Researcher: The target is a putative acyl carrier protein from Christensenella: MFEKIVSILQEYSGEDKSLIVPEARLTADLGLNSLDVISIVVAFEDEFGVEISNEDLRTFQRVSDIEAYLEQHAARR

The starting antibody Fv, numbered sequentially along each chain, is: VH: EVKLQESGGGLVQPGGSLKLSCATSGFTFSDYRMYWVRQTPEKRLEWVAYINTDGSFTYYPDTVKGRFTISRDNAKNTLYLQMSRLKSEDTAMYYCARRGRFFPGSYWGQGTTVTVSS VL: DIVLTQSPSSLSASLGDTITITCHASQNIYILLSWYQQKPGNIPKLLIYKASNLETGVPSRFSGSGSGTGFTLTISSLQPEDIATYYCQQLYRKPRTFGGGTKLEIK

The two are predicted to dock like this:
């Protein structure tokens, strides 16, 4: 799961994989603006087969927030 | 370099079945989400099946749900579309496509024709 | 499903003209819209992704703009090779729906 998260985040941020760590902040550390985040959420929905509400999207501040959300929800196909 | 080659199209009667294949080369197939798009004789484009990198998630629009099954064999670098209970409105050119670097649609195959005669 | 309505459905223009094609989405899709070019006898080819980003190898006379529900493809300095049908596609919700196409002819 984490490898897929890193791969998607690298695709949209352009950052070195070594910077994409669980504690990394999406905006401040990875440089992702609000439109990038929407695109990334669509990519996560496509890969993990989840639906991510706007309310849940707003809770994502760090890479670890995404991982925790997907671990909770991606078991549902 | 990137190549997608569809095969398995043909003429089939309503209610019949076909299985399409898409042989791929020039990229690491298992890293890419894949999909099928069809183009009707009226030139309308319709997204008809989607599969993630390991096959654990698939999606179908209501027009084909329950009749079409997308699958992949990552060891053989091949994408499949099993079509059953075919209808005349399924007549189209069927393309396999690789999701692009940032969004889908960067690489399409040449297509294979499916004709469902009424 | 999100419906994309393209305008015009067909268009005839002269070499060197600048033309615009619009795509209206039935709901907010942010910038998650792509434009494709399909020349006669060929497969569709991606021109623009995320509303305004040119795909590699696409001439700079192609440009895209818009967000939300309204999007525009602009082709300046029309060339003979621009004879094609142009499609928009939204990538926000499944199914990833397409517009009905705009056929461009050079007179």
């Amino acid at each position: 799961m984490f490898e897929k998260i890193v791969s998607i985040l690298q695709e949209y941020s352009g950052e070195d994989k070594s910077l994409i760590v669980p504690e990394a902040r999406l905006t401040a550390d990875l440089g992702l603006n609000s439109l990038d985040v929407i695109s990334i959420v669509v990519a996560f929905e496509d890969e993990f087969g989840v639906e991510i509400s706007n309310e849940d999207l707003r809770t994502f501040q760090r890479v670890s927030d995404i991982e925790a959300y997907l671990e909770q929800h991606a078991a549902r196909r | 370099e990137v190549k997608l080659q569809e095969s398995g199209g043909g003429l089939v009667q309503p209610g019949g079945s076909l299985k399409l294949s898409c042989a791929t080369s020039g990229f690491t197939f298992s890293d890419y989400r894949m999909y099928w798009v069809r183009q009707t004789p009226e030139k309308r484009l319709e997204w008809v099946a989607y599969i993630n990198t390991d096959g654990s998630f698939t999606y179908y629009p209501d027009t084909v749900k329950g009749r079409f099954t997308i699958s992949r064999d990552n060891a053989k670098n091949t994408l499949y579309l099993q079509m059953s209970r075919l209808k005349s409105e399924d007549t189209a050119m069927y393309y396999c496509a690789r999701r692009g670097r940032f969004f889908p649609g960067s690489y399409w195959g040449q297509g294979t024709t499916v004709t469902v005669s009424s | 499903d999100i419906v994309l309505t393209q305008s015009p459905s067909s268009l005839s223009a002269s070499l060197g003209d600048t033309i615009t094609i619009t795509c209206h989405a039935s709901q907010n899709i942010y910038i998650l819209l792509s434009w494709y070019q399909q020349k006669p006898g060929n497969i569709p080819k991606l021109l623009i992704y995320k509303a305004s980003n040119l795909e590699t190898g696409v001439p700079s006379r192609f440009s895209g703009s818009g967000s939300g529900t309204g999007f525009t493809l602009t082709i300046s300095s029309l060339q003979p090779e621009d004879i094609a049908t142009y499609y928009c596609q939204q990538l926000y919700r499944k199914p990833r729906t397409f517009g009905g196409g705009t056929k461009l002819e050079i007179k």

Modeller: Every structure and effect on binding here is a computed prediction, plausible perhaps, but not measured.

Researcher: What happens with R to N at position H:33, T to H at H:53 and F to N at H:57?

Modeller: That variant ranks far lower. The original residues form a salt bridge to target E11, hydrogen-bond to E47 and rest against D46 and G49, respectively. The variant cannot be placed reliably, so no single mutation can be blamed.

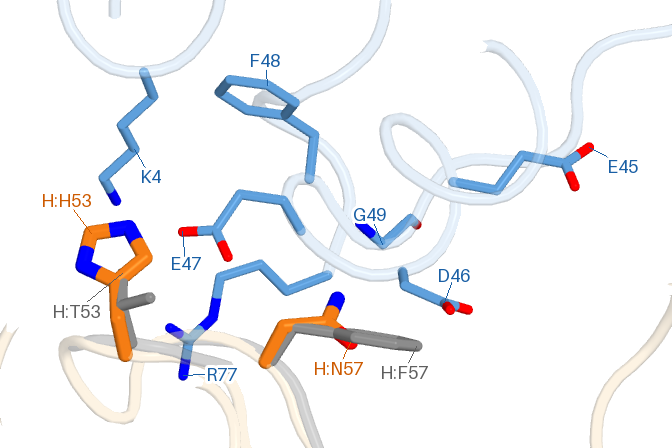
The H:57 F to N and H:53 T to H mutations, overlaid on the earlier pose near target D46, E47 and G49, with old side chains gray, new ones orange and target residues blue. In every panel, a dashed line is a polar contact in that particular model; the text goes by what most predictions agree on, which may be fewer bonds.

Researcher: And F to G at position H:102?

Modeller: Predicted binding is about the same. Packing against target E11 gives way to a backbone hydrogen bond, perhaps an even trade. The starting design remains the current lead.

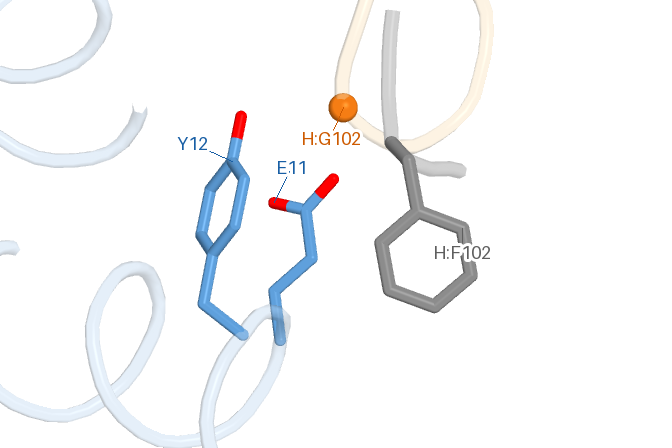
F to G at H:102, beside target E11 and Y12.

Researcher: What if that mutation joins F to Y at H:57 and R to K at L:93?

Modeller: This ranks higher and becomes the current lead. H:Y57 still covers target D46 and G49, and H:G102 bonds to E11. L:K93 forms a salt bridge with target E45, which arginine only grazed. That pairing may help, though it is never tested alone.

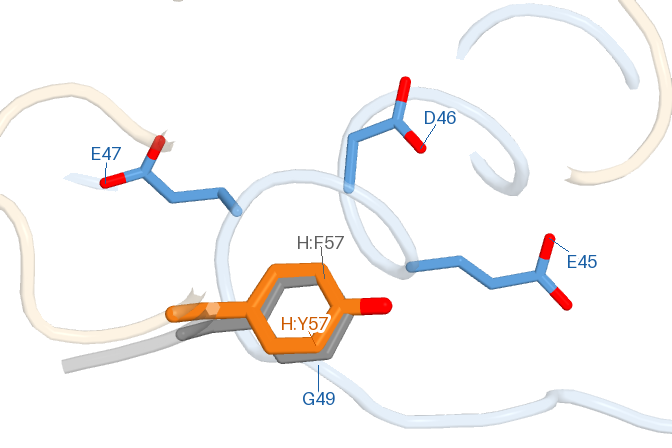
F to Y at H:57, near target D46 and G49.

Researcher: How about Y to W at position L:30?

Modeller: The ranking hardly moves, so tyrosine stays. Either ring lies against target I38, and a new backbone hydrogen bond between H:S56 and target R77 brings no evident benefit.

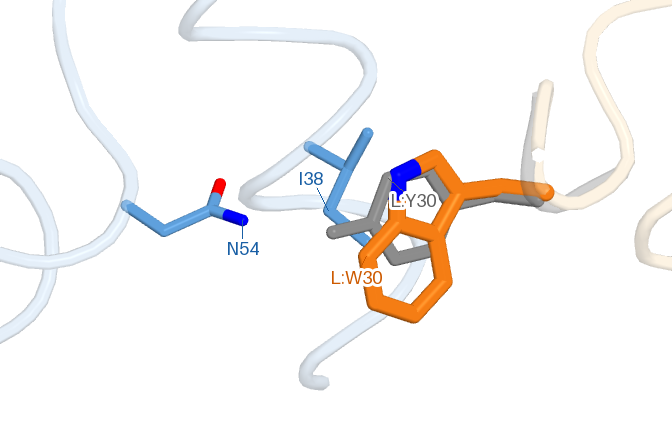
Y to W at L:30, with target I38 and N54.

Researcher: And P to R at position H:104?

Modeller: It ranks level and is not kept. Neither residue steadily touches the target. Elsewhere, gains such as H:F103 against target V42 accompany a lost backbone hydrogen bond between H:T53 and target E47.

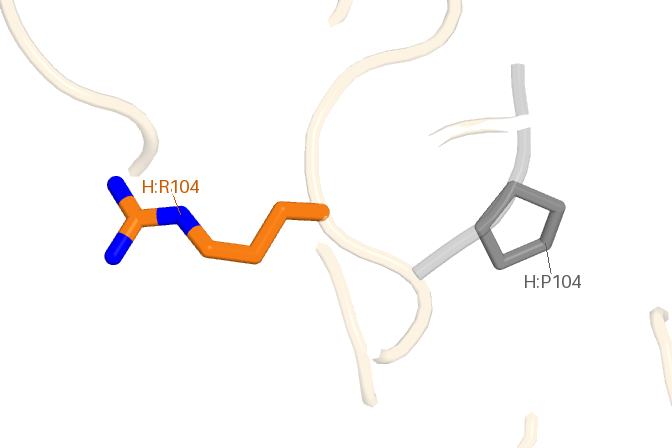
P to R at H:104, with the old binder overlaid on the new pose and no target residue nearby.

Researcher: What about Y to L at H:50, Y to S at H:57 and R to G at L:96?

Modeller: There is little predicted change, and the current lead stands. H:L50 still meets target D46 but cannot hydrogen-bond to its backbone, H:S57 only brushes the surface, and L:G96 gives up a salt bridge to D46. A new bridge from H:R33 to target E47 may compensate.

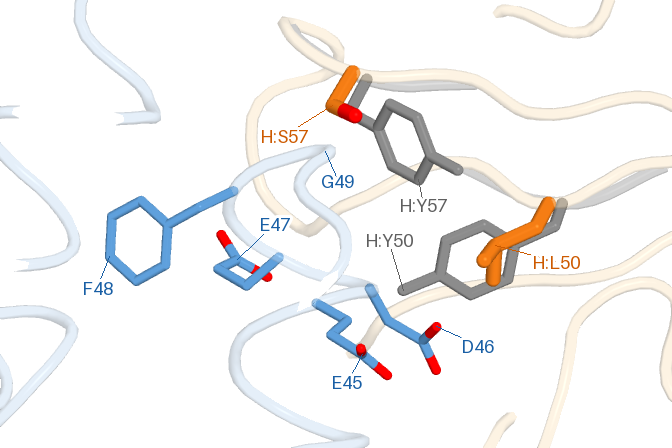
Y to S at H:57 and Y to L at H:50, facing target E45 through G49.

Researcher: Does G to T at position H:102 matter?

Modeller: It ranks about equally, so glycine remains. Threonine leans on target E11 and Y12 in place of glycine's backbone hydrogen bond to E11, suggesting that either kind of contact serves.

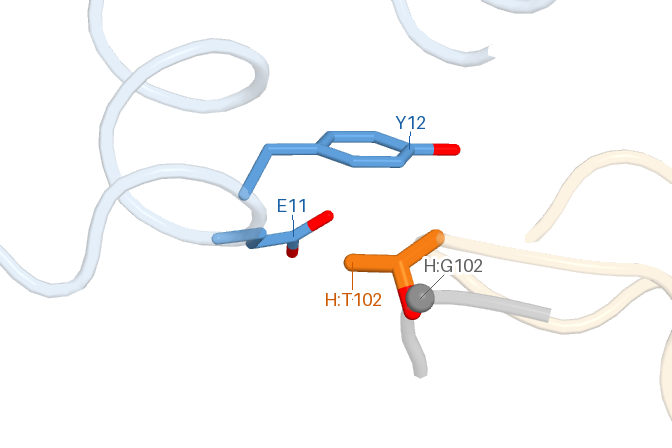
G to T at H:102, next to target E11 and Y12.

Researcher: And L to W at position L:91?

Modeller: Predicted binding holds steady, and leucine stays. Leucine skims target V42, and even the bulky tryptophan only skims S39 and V42. New polar contacts from H:R33 and H:R99 yield no clear advantage.

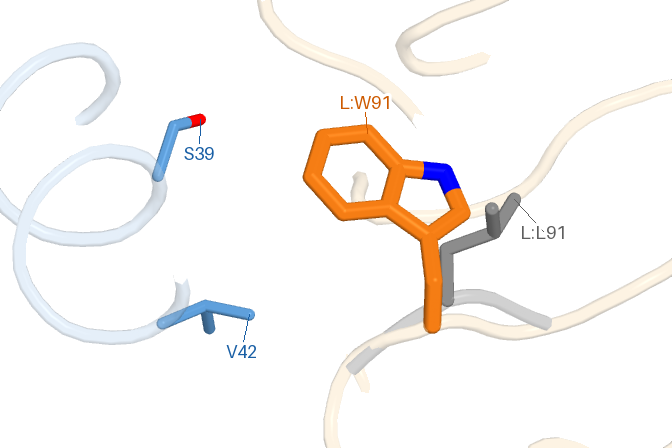
L to W at L:91, near target S39 and V42.

Researcher: What about reverting Y to F at position H:57?

Modeller: The two rank alike, and tyrosine is retained. Phenylalanine keeps the contact with target G49 but not D46. The hydroxyl therefore seems unlikely to explain the earlier gain.

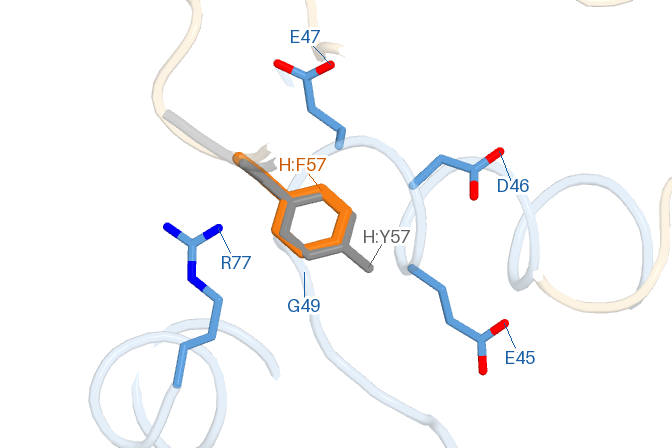
Y to F at H:57, alongside target D46 and G49.

Researcher: Suppose we combine T to D at H:53, G to I at H:100 and L to I at L:32?

Modeller: That variant is predicted to bind worse. H:D53 gains a salt bridge to target K4, but replaces threonine's hydrogen bonds to E47 with a nearby like charge, a plausible cost. H:I100 finds no steady partner, while L:I32 settles against target I38 and S39. Their separate effects are unknown.

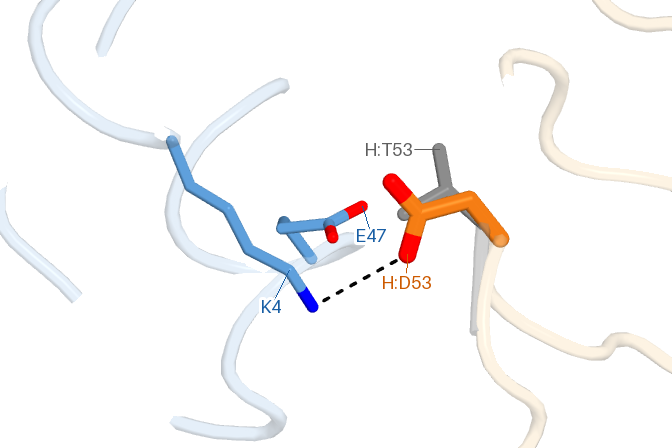
T to D at H:53, with target K4 and E47.

Researcher: And Y to G at position H:50?

Modeller: It is a predicted gain, giving a new current lead. Tyrosine's packing and hydrogen bond with target D46 vanish, while H:R33 bridges to target E47 and L:Y92 meets I38. Removing the ring may let the interface settle, but both contacts also appear in variants with unchanged rank, so they do not fully explain this.

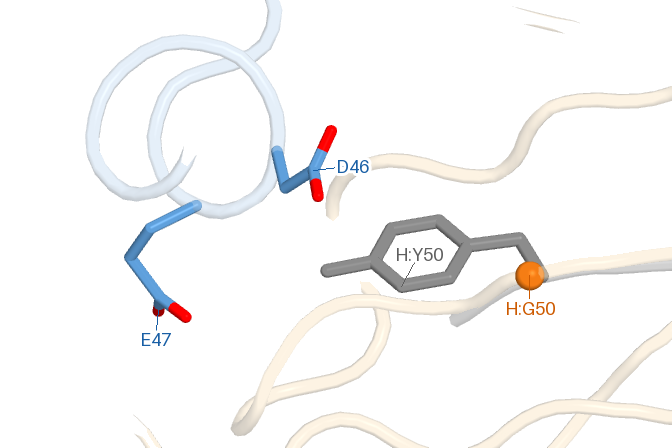
Y to G at H:50, beside target D46 and E47.

Researcher: What comes of R to L at H:33, Y to R at H:59 and Y to M at L:30?

Modeller: A large predicted loss, with no dependable binding pose. In the current lead, H:R33 pairs with target E47, H:Y59 rests on D46, and L:Y30 contacts I38 and hydrogen-bonds to N54. Losing any of these could contribute.

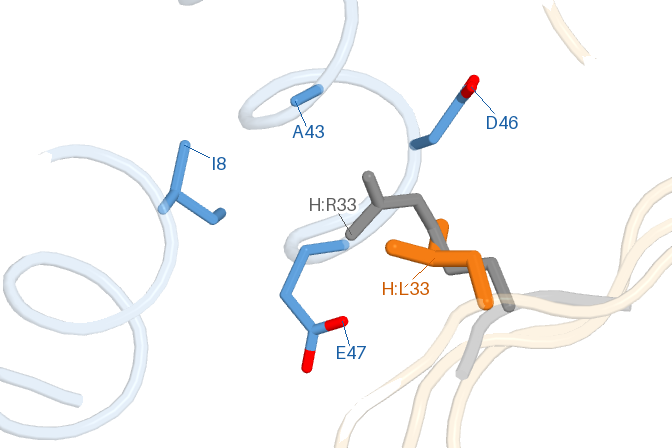
R to L at H:33, among target I8, A43, D46 and E47.

Researcher: And R to M at H:33, N to D at H:52 and Y to K at H:57?

Modeller: This also ranks far lower, and its placement is uncertain. Methionine cannot form the salt bridge to target E47, and aspartate may repel E47 where asparagine bonded to its backbone. The ring over target D46 and G49 goes too.

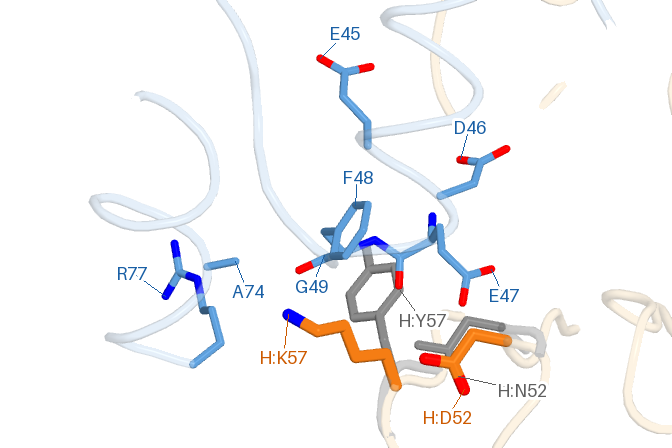
Y to K at H:57 and N to D at H:52, overlaid on the earlier pose near target D46, E47 and G49.

Researcher: How does P to R at position H:104 fare in the current lead?

Modeller: Again the rank is essentially unchanged, and proline stays. The position still has no steady target contact, although neighbouring H:F103 reaches target V42.

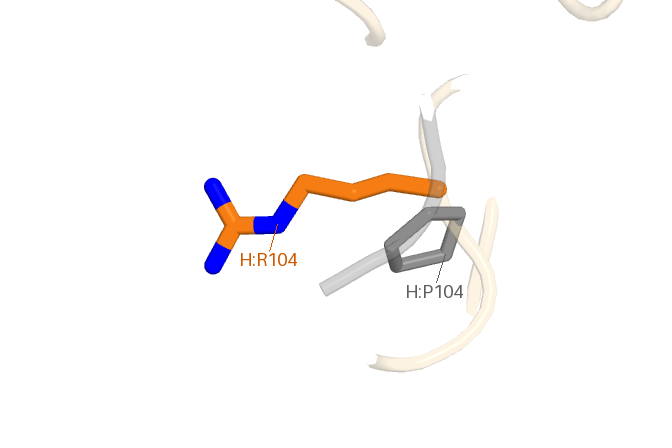
P to R at H:104, with no target residue close enough to draw.

Researcher: What about R to F at H:33, G to K at H:102 and I to V at L:31?

Modeller: It ranks lower. H:F33 touches target D46 but loses the salt bridge to E47. H:K102 keeps the backbone bond to target E11 and adds packing, and L:V31 still meets L35. That makes the missing arginine the likeliest cause, though an unproven one.

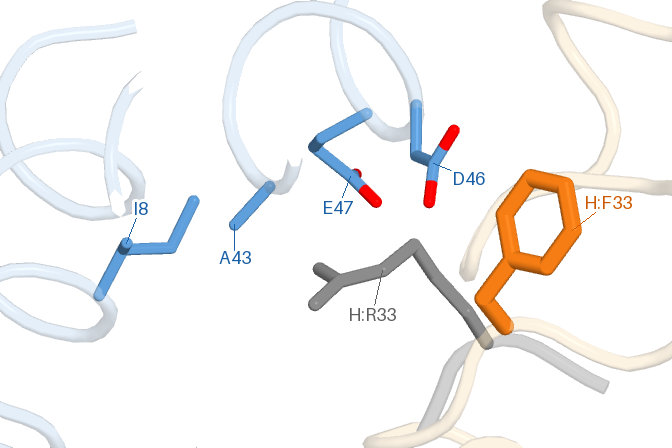
R to F at H:33, near target I8, A43, D46 and E47.

Researcher: And K to S at position L:94?

Modeller: That is a predicted loss. Short, neutral serine scarcely reaches target D46, where lysine makes a salt bridge, and H:Y57 loses its D46 contact too. Although H:G102 gains a backbone bond to target Y12, reach and positive charge seem to matter more.

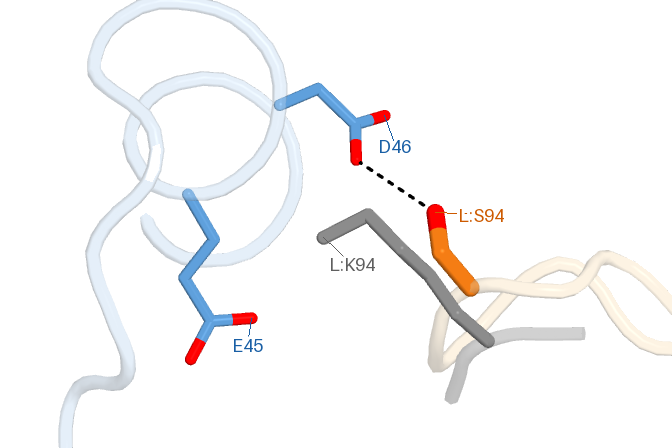
K to S at L:94, facing target E45 and D46.

Researcher: What about P to R at H:104, S to D at H:106 and K to R at L:94?

Modeller: This variant is predicted to bind better and becomes the current lead. L:R94 keeps the salt bridge to target D46, lies against E45 and hydrogen-bonds to the backbones of E45 and V50, as arginine's broad charged group allows. Neither heavy-chain position steadily contacts the target, though H:F103 now meets target D36. L:R94 is the likeliest contributor, but is not tested alone.

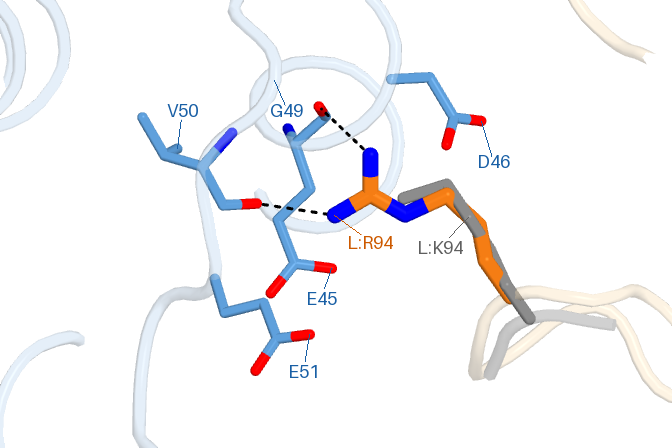
K to R at L:94, with target E45, D46 and V50.

Researcher: Which design ranks highest overall?

Modeller: That last one, far above the start, with moderate confidence in its predicted interface. It carries H:G50, H:Y57, H:G102, H:R104, H:D106, L:K93 and L:R94: VH: EVKLQESGGGLVQPGGSLKLSCATSGFTFSDYRMYWVRQTPEKRLEWVAGINTDGSYTYYPDTVKGRFTISRDNAKNTLYLQMSRLKSEDTAMYYCARRGRGFRGDYWGQGTTVTVSS VL: DIVLTQSPSSLSASLGDTITITCHASQNIYILLSWYQQKPGNIPKLLIYKASNLETGVPSRFSGSGSGTGFTLTISSLQPEDIATYYCQQLYKRPRTFGGGTKLEIK

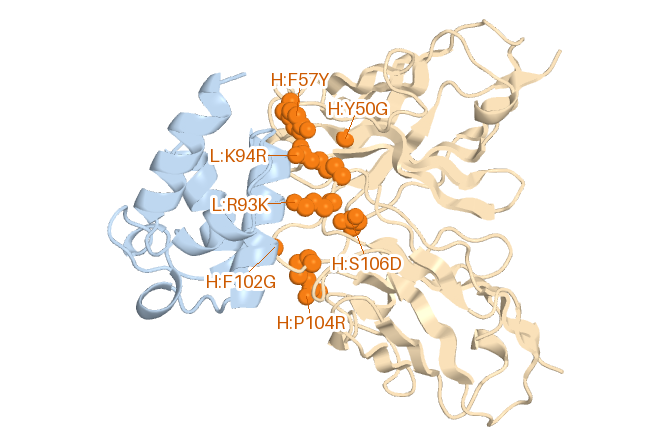
The final complex, with the target pale blue, the binder pale orange and side chains that differ from the start as orange spheres.

Researcher: So what does this target want from a binder?

Modeller: The predictions favor long, positive side chains facing its acidic surface: H:R33 at target E47, H:R101 at E11, L:K93 at E45, and L:R94 and L:R96 at D46, though L:R96 appears dispensable in one combination. Neutral hydrogen-bonding residues, H:N52 and H:T53, also suit target E47. Aromatic and hydrophobic side chains supply the packing: L:Y30 and L:Y92 on target I38, L:I31 on L35, H:Y57 on G49, and H:F103 on Y12, D36 and S39. Glycine is favored over tyrosine at H:50, while H:102 tolerates several sizes.

They argue against serine at L:94 and, from combined mutations only, against replacing H:R33 or putting acids at H:52 or H:53, beside target E47.